# Recognition of a bacterial GNAT acetyltransferase by a nanobody

A lone tryptophan, set in a leucine-rich helix near a glycine-rich loop, distinguishes the site considered here on a bacterial GNAT family N-acetyltransferase. The binder is a nanobody, whose three variable loops are called CDR1, CDR2 and CDR3. All structures and effects described here come from computation, and none has been measured at the bench.

Target sequence: MIRIRKAKDSDFNDIWEIFHQVVKRGDTFAFDPKASKEDCSTLWMSPPVHTYVAEIQNKILGTYILRKNQPGLGAHVANAAYMVHPEARGQGIGKAMGSHSIKRARKLGFSAIQFNFVVSTNLVALQLWFKLGFKIVGTVPKAFHHTNLGLVDVYVMHRFV

Starting nanobody: QVQLVETGGGLVQPGGSLRLSCTASGYTSDDYADNWVRQAPGKGLEWLSGIESKSGYTYYVDSVKGRFTISRDNAKNTLYLQMNSLQPDDTAVYFCARYDDDDNFYEPTQYWGQGTQVTVSS

The predicted pose of the binder on its target:
Amino acid sequence: MIRIRKAKDSDFNDIWEIFHQVVKRGDTFAFDPKASKEDCSTLWMSPPVHTYVAEIQNKILGTYILRKNQPGLGAHVANAAYMVHPEARGQGIGKAMGSHSIKRARKLGFSAIQFNFVVSTNLVALQLWFKLGFKIVGTVPKAFHHTNLGLVDVYVMHRFV
Amino acid sequence: QVQLVETGGGLVQPGGSLRLSCTASGYTSDDYADNWVRQAPGKGLEWLSGIESKSGYTYYVDSVKGRFTISRDNAKNTLYLQMNSLQPDDTAVYFCARYDDDDNFYEPTQYWGQGTQVTVSS
């Protein structure tokens, strides 16, 4: 049973463990692989970012954030980022967080969720986002240097909430 | 080790149809997803469609929905893409790809075929 709840300050060490494992691999594109614990606190935990955790049997195995996609006149659209502990495969955590974030974004007053940088070769993520009703609204050509495939496209994906 | 081999590419006139096949060999779990991806000349990879092994759920990018149909024959371990109403901008190398399903986004095990050329030209 996956439980998703708002993060507490006491969750930070568990969130840092997930963040650190994910970003140091360098395949979750948007973040510096050398990001420090302080960088994680600022990026992932600091207001006005809305932070959530996913638990199985009281163990935090996933986390996601919602934030304004753009400041000011673009702030009605959310941006989201999701991390699943690398050792928590096959338990549906990504889907659970994705579904939860859509409902949460609506309750927080956002009108839509936009992802700015979905790597086109990340087939698992693409299939999940299509299942959750996202659509590709733009393609940025050759925007990501994949270690094995060279330069690959990046998608902008969007859905209303 | 999973190996994927595409066949069925070729030259077709605008408005025509082709059926691509992808035969898989080797071991994988029984919970996987198969996908079709294409690369047009001078462009990056474009994901087109996927099918889950257990549920049979299918997914399509909007640009091919209604024209392309993904399917599987589980007994033959073969993935298909039926492509109808082909236009010149469908010209690309078409790849099949498989990943073992887990919901870990960062290091999915992904297997890719060598690709088959589809050319749509008068």

Residues are numbered sequentially along each chain, without antibody conventions. Each mutant is made from the working design, the best nanobody so far, and compared with it.

Mutant 1. Asp103→Asn replaces a carboxylate in the nanobody's CDR3 with a neutral amide. The starting design has no reliable placement on the target, so the aspartate's partners are unknown. Predicted affinity is lower, and the mutant cannot be placed either. Since the two side chains are nearly the same shape, the charge may be what matters.

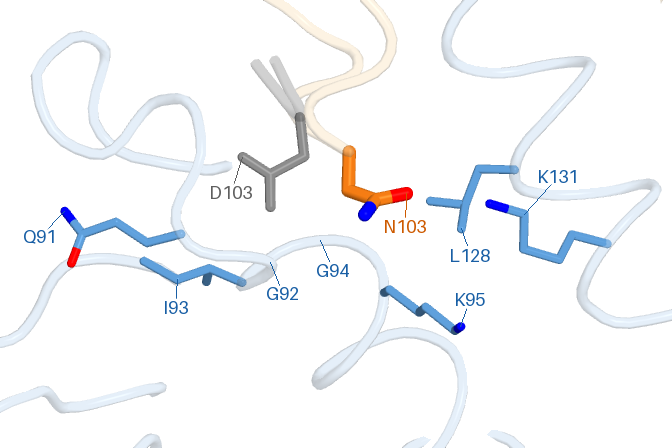
Asp103→Asn, with the old side chain gray, the new one orange and target residues, including Gly92, Gly94 and Lys95, blue. Only one of the repeated predictions is pictured each time, with dashes for its possible hydrogen bonds; some don't hold up in repeat predictions, and the text doesn't count them.

Mutant 2. Glu52→Tyr puts an aromatic ring in place of a CDR2 acid with no assignable contacts. The change is predicted to be damaging. The binding geometry remains uncertain, and either lost charge or added bulk could be responsible.

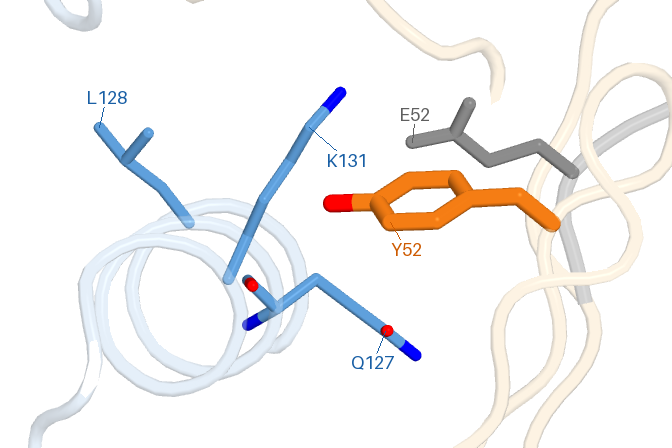
Glu52→Tyr with target residues Gln127, Leu128 and Lys131.

Mutant 3. Asp103→Leu and Tyr106→Leu make two CDR3 positions aliphatic, neither having established partners. The pair lowers predicted affinity. No dependable structure emerges, and although the result fits a preference for aspartate at 103, the two effects cannot be separated.

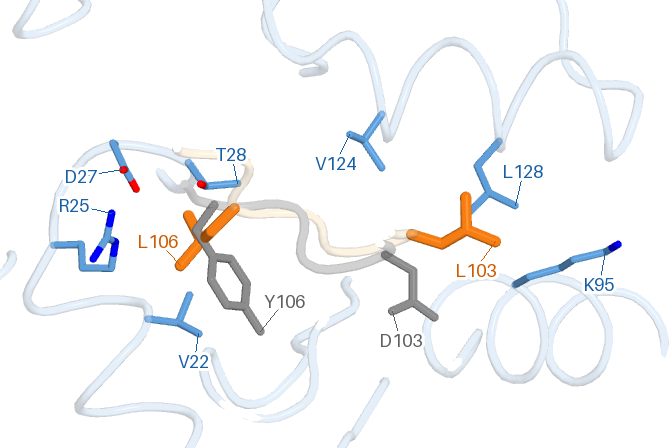
Asp103→Leu and Tyr106→Leu with target residues including Val22, Thr28, Lys95 and Leu128.

Mutant 4. Glu107→Gln neutralizes another CDR3 acid whose surroundings are undefined. It is predicted to be tolerated, but brings no gain and is not kept. In this still poorly placed nanobody, a polar amide seems to serve as well as the acid.

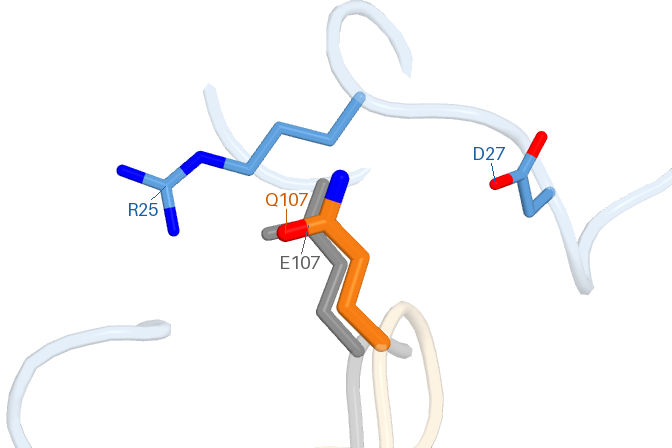
Glu107→Gln with target residues Arg25 and Asp27.

Mutant 5. Asp103→Thr exchanges the aspartate, still without known partners, for a branched side chain bearing a hydroxyl. Predicted affinity falls, and the starting sequence remains the working design. There are no trustworthy contacts to interpret, but every replacement at 103 removes the carboxylate, which suggests that this group is useful.

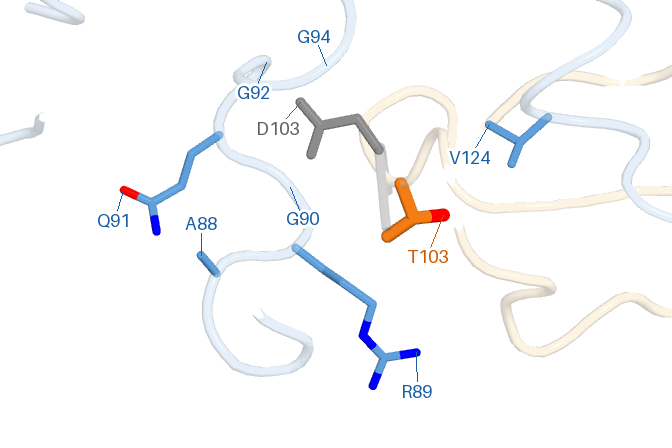
Asp103→Thr with target residues including Arg89, Gly90, Gly92 and Gly94.

Mutant 6. Tyr99→Ala reduces a large ring near the start of CDR3, likewise without assignable contacts, to a methyl group. Predicted affinity is far higher, and this becomes the working design. The nanobody now takes a defined position, with Ala99 against target Leu123 and Val124. The tyrosine probably crowded this hydrophobic patch or distorted CDR3, whereas alanine allows a close approach.

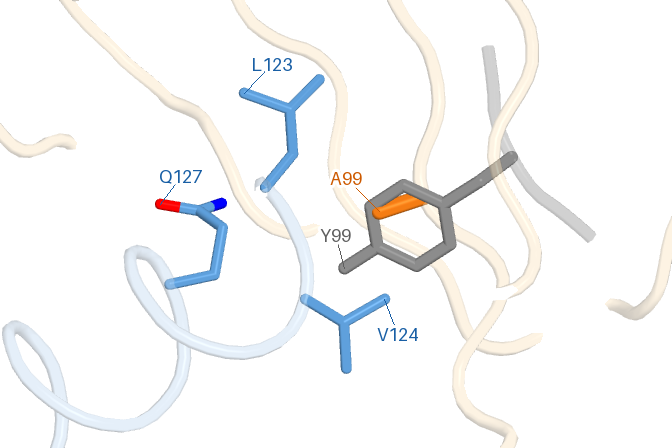
Tyr99→Ala with target residues Leu123, Val124 and Gln127.

Mutant 7. Asp102→Tyr alters a CDR3 residue whose backbone hydrogen-bonds to the backbone of target Gly90. The change is predicted to be damaging and is set aside. The tyrosine only grazes Gly90 and Val124, and the hydrogen bond disappears. Elsewhere, nanobody Tyr59 gains contact with target Gln127, while Ala99 leaves target Leu123. Accommodating the ring may shift the loop out of register.

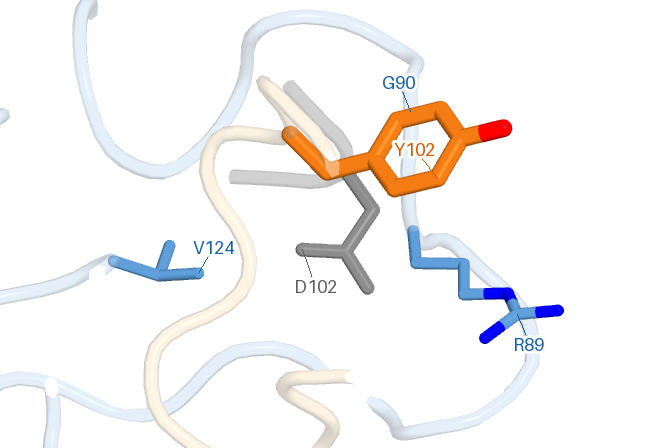
Asp102→Tyr with target residues Arg89, Gly90 and Val124.

Mutant 8. Tyr106→Phe removes the hydroxyl from a CDR3 residue that lies against target Val22, Thr28, Phe29 and Tyr82 and hydrogen-bonds to Thr28 through its own backbone. Predicted affinity is essentially unchanged, so tyrosine stays. Phenylalanine touches Val22 and Met83, while the nanobody's framework Leu45 loses target Thr121. An aromatic ring beside Val22 may supply most of what this position contributes.

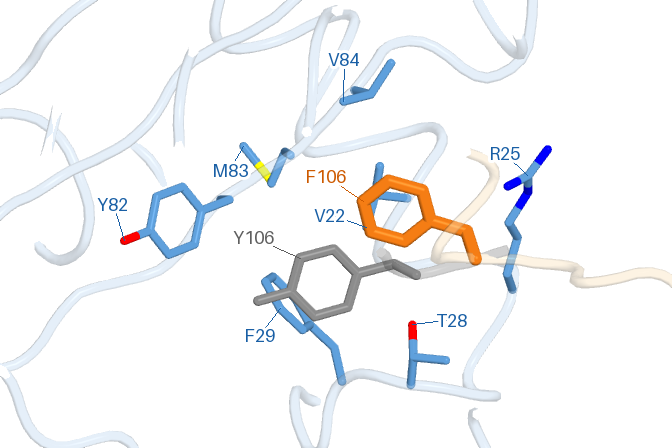
Tyr106→Phe with target residues including Val22, Thr28, Tyr82 and Met83.

Mutant 9. Gln110→Glu places a charge on a CDR3 side chain that rests on target Leu123 and hydrogen-bonds to the backbones of Thr121 and Leu123. The mutant has lower predicted affinity. Glutamate keeps both Leu123 interactions but loses the bond to Thr121. The likely reason is that an amide can donate a hydrogen bond to a backbone carbonyl, whereas a carboxylate can only accept.

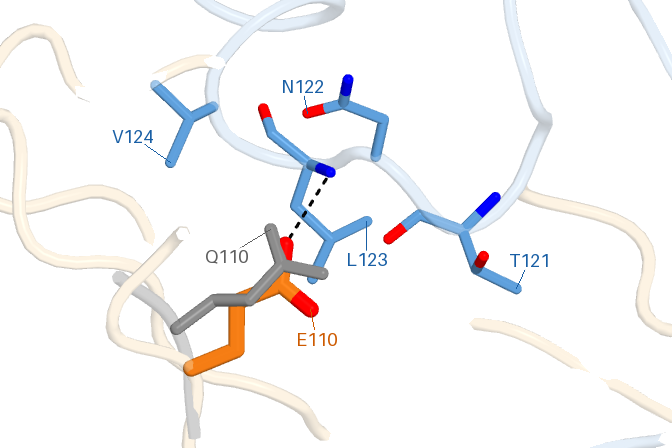
Gln110→Glu with target residues Thr121, Asn122, Leu123 and Val124.

Mutant 10. Gly50→Lys adds a long cationic side chain at a CDR2 position with no persistent target contact. It is predicted to be damaging, and glycine is retained. The lysine gains a hydrogen bond to the backbone of target Gln127, so contacts alone do not explain the loss. Crowding or partial burial of the charge may outweigh the new bond.

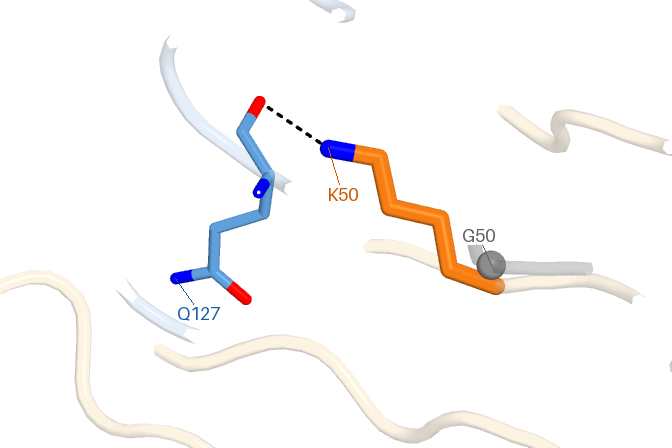
Gly50→Lys with target residue Gln127.

Mutant 11. Ala97→Trp and Phe105→Leu enlarge one CDR3 residue and shrink another. Ala97 just brushes target Leu123, while Phe105 sits among target Tyr82, Gly94, Leu128 and Trp129, its backbone hydrogen-bonded to Asn122. Predicted affinity is far lower, and the nanobody no longer has a credible position. Tryptophan may obstruct the base of the loop, leucine may underfill the pocket, or both.

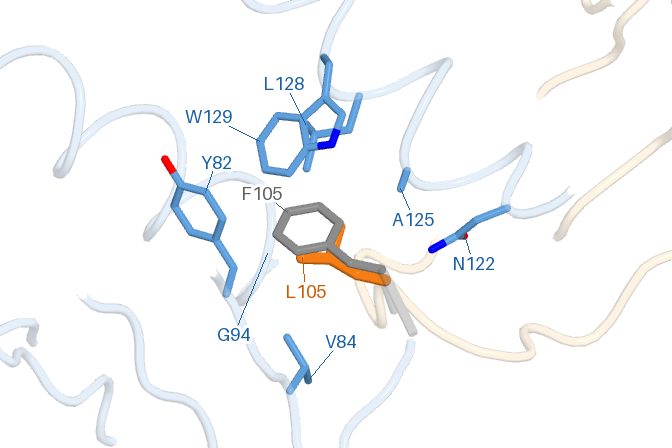
Phe105→Leu with target residues including Tyr82, Gly94, Leu128 and Trp129.

Mutant 12. Tyr59→Ser in CDR2 accompanies Pro108→Gly in CDR3. The tyrosine leans on target Phe130 and the proline on target Val124. The pair is predicted to be advantageous, and both changes enter the working design. Ser59 still touches Phe130, whereas Gly108 has no lasting contact. Nanobody Tyr57 and Phe105 now reach target Lys131 and Val84, respectively, and Ala99 loses target Leu123. Glu107 trades its salt bridge with target Arg25 for a hydrogen bond to Thr121. A smaller CDR2 residue or a more flexible CDR3 may let the interface resettle, but neither change can be credited alone.

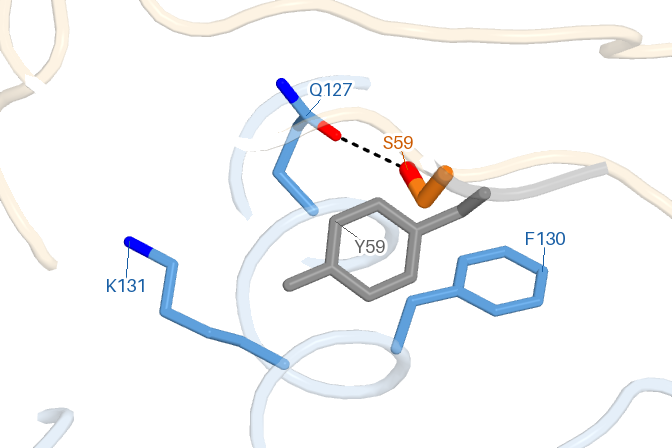
Tyr59→Ser with target residues Gln127, Phe130 and Lys131.

Mutant 13. Asn104→Ser shortens a polar CDR3 residue lying against target Arg89. Predicted affinity is higher, and the change is carried forward. Serine touches the same arginine, so the contacts leave the gain unexplained. The smaller side chain may fit the loop's conformation more easily.

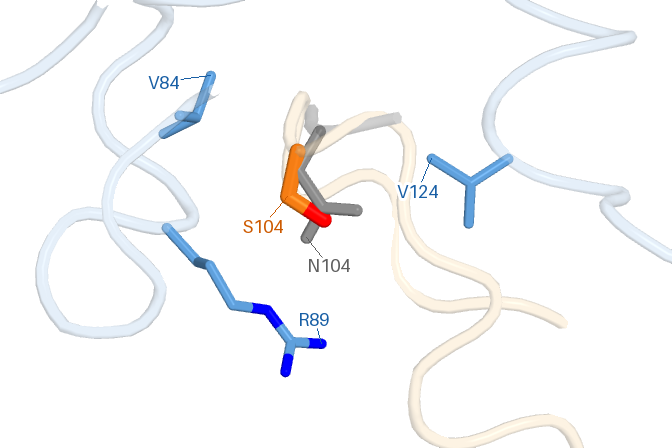
Asn104→Ser with target residues Val84, Arg89 and Val124.

Mutant 14. Glu107→Leu and Thr109→Glu move an acid two places along CDR3. Glu107 touches target Thr121, Asn122 and His146, hydrogen-bonding to the threonine and histidine, while Thr109 has no regular partner. Together the changes are predicted to be severely damaging. Leu107 meets target Asp27 and Asn122 but forms neither bond, and Glu109 finds no stable contact, although nanobody Tyr106 gains target Pro86. Lost hydrogen bonding at 107 is a plausible cause, consistent with the earlier tolerance of glutamine, but the new charge at 109 may contribute.

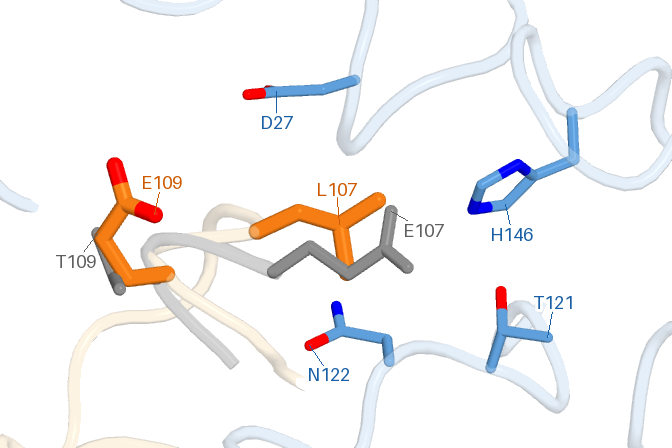
Glu107→Leu and Thr109→Glu with target residues Asp27, Thr121, Asn122 and His146.

Mutant 15. Ala33→His introduces an imidazole at a CDR1 position that touches target Gln127. The change is predicted to be tolerated, without benefit, and alanine stays. Histidine keeps the Gln127 contact, and nanobody Asp101 gains a salt bridge with target Lys95. The cost of shedding water from those charges may offset their attraction.

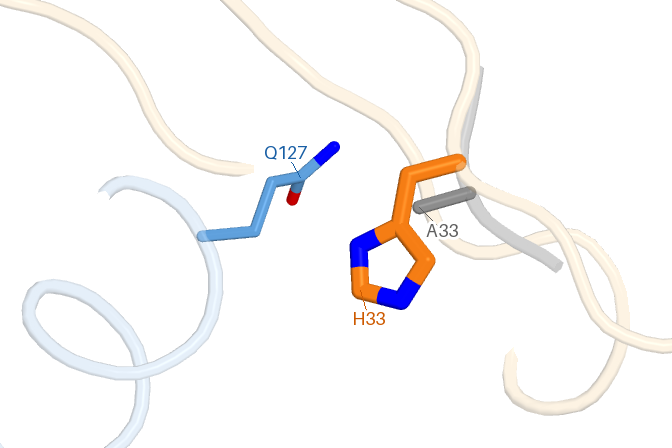
Ala33→His with target residue Gln127.

The best design overall is mutant 13, which carries Tyr59→Ser, Tyr99→Ala, Asn104→Ser and Pro108→Gly. Its predicted affinity is far higher than that of the start, and its interface is modelled with moderate confidence.

Final nanobody: QVQLVETGGGLVQPGGSLRLSCTASGYTSDDYADNWVRQAPGKGLEWLSGIESKSGYTSYVDSVKGRFTISRDNAKNTLYLQMNSLQPDDTAVYFCARADDDDSFYEGTQYWGQGTQVTVSS

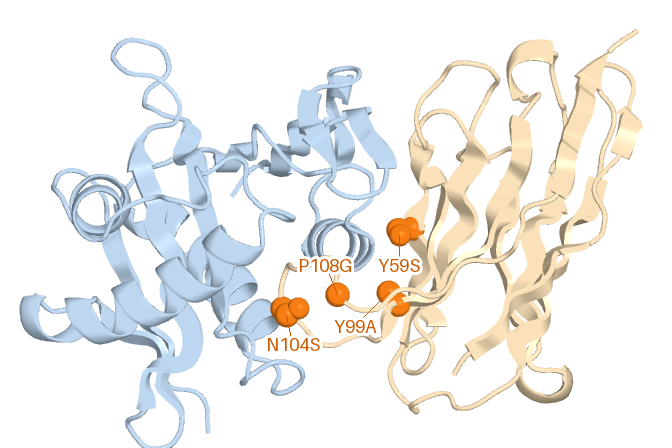
The final complex, with the target pale blue, the nanobody pale orange and side chains that differ from the start as orange spheres.

The predictions favor an interface carried mainly by CDR3, with aromatic residues at its center. Phe105 occupies the pocket formed by target Tyr82, Val84, Gly94, Leu128 and Trp129. Tyr106 lies against target Val22, Thr28 and Val84, and phenylalanine appears about equally suitable there.

Around these rings, the models favor well-matched polar groups. Nanobody Asp102 forms a salt bridge with target Arg89 and a backbone hydrogen bond with Gly90. Asp103 bonds to the backbone of target Gly94 and Lys95 at the start of a helix, a setting that generally suits negative charge. Glu107 bonds to target Thr121 and His146, and the amide of Gln110 to the backbone of target Thr121 and Leu123.

The target helix bearing Trp129 offers further modelled support. Its Leu123 meets nanobody Trp112, its Leu126 and Phe130 meet Trp47, its Gln127 hydrogen-bonds with Asn35, and its Lys131 pairs with Glu52.

Elsewhere on the nanobody, the predictions favor small residues: alanine at 99 above all, serine at 104, glycine at 50, and serine at 59 together with glycine at 108. They disfavor tyrosine at 52, 99 or 102, lysine at 50, glutamate at 110 and loss of the acid at 103. They also weigh heavily against pairing Trp97 with Leu105, or Leu107 with Glu109.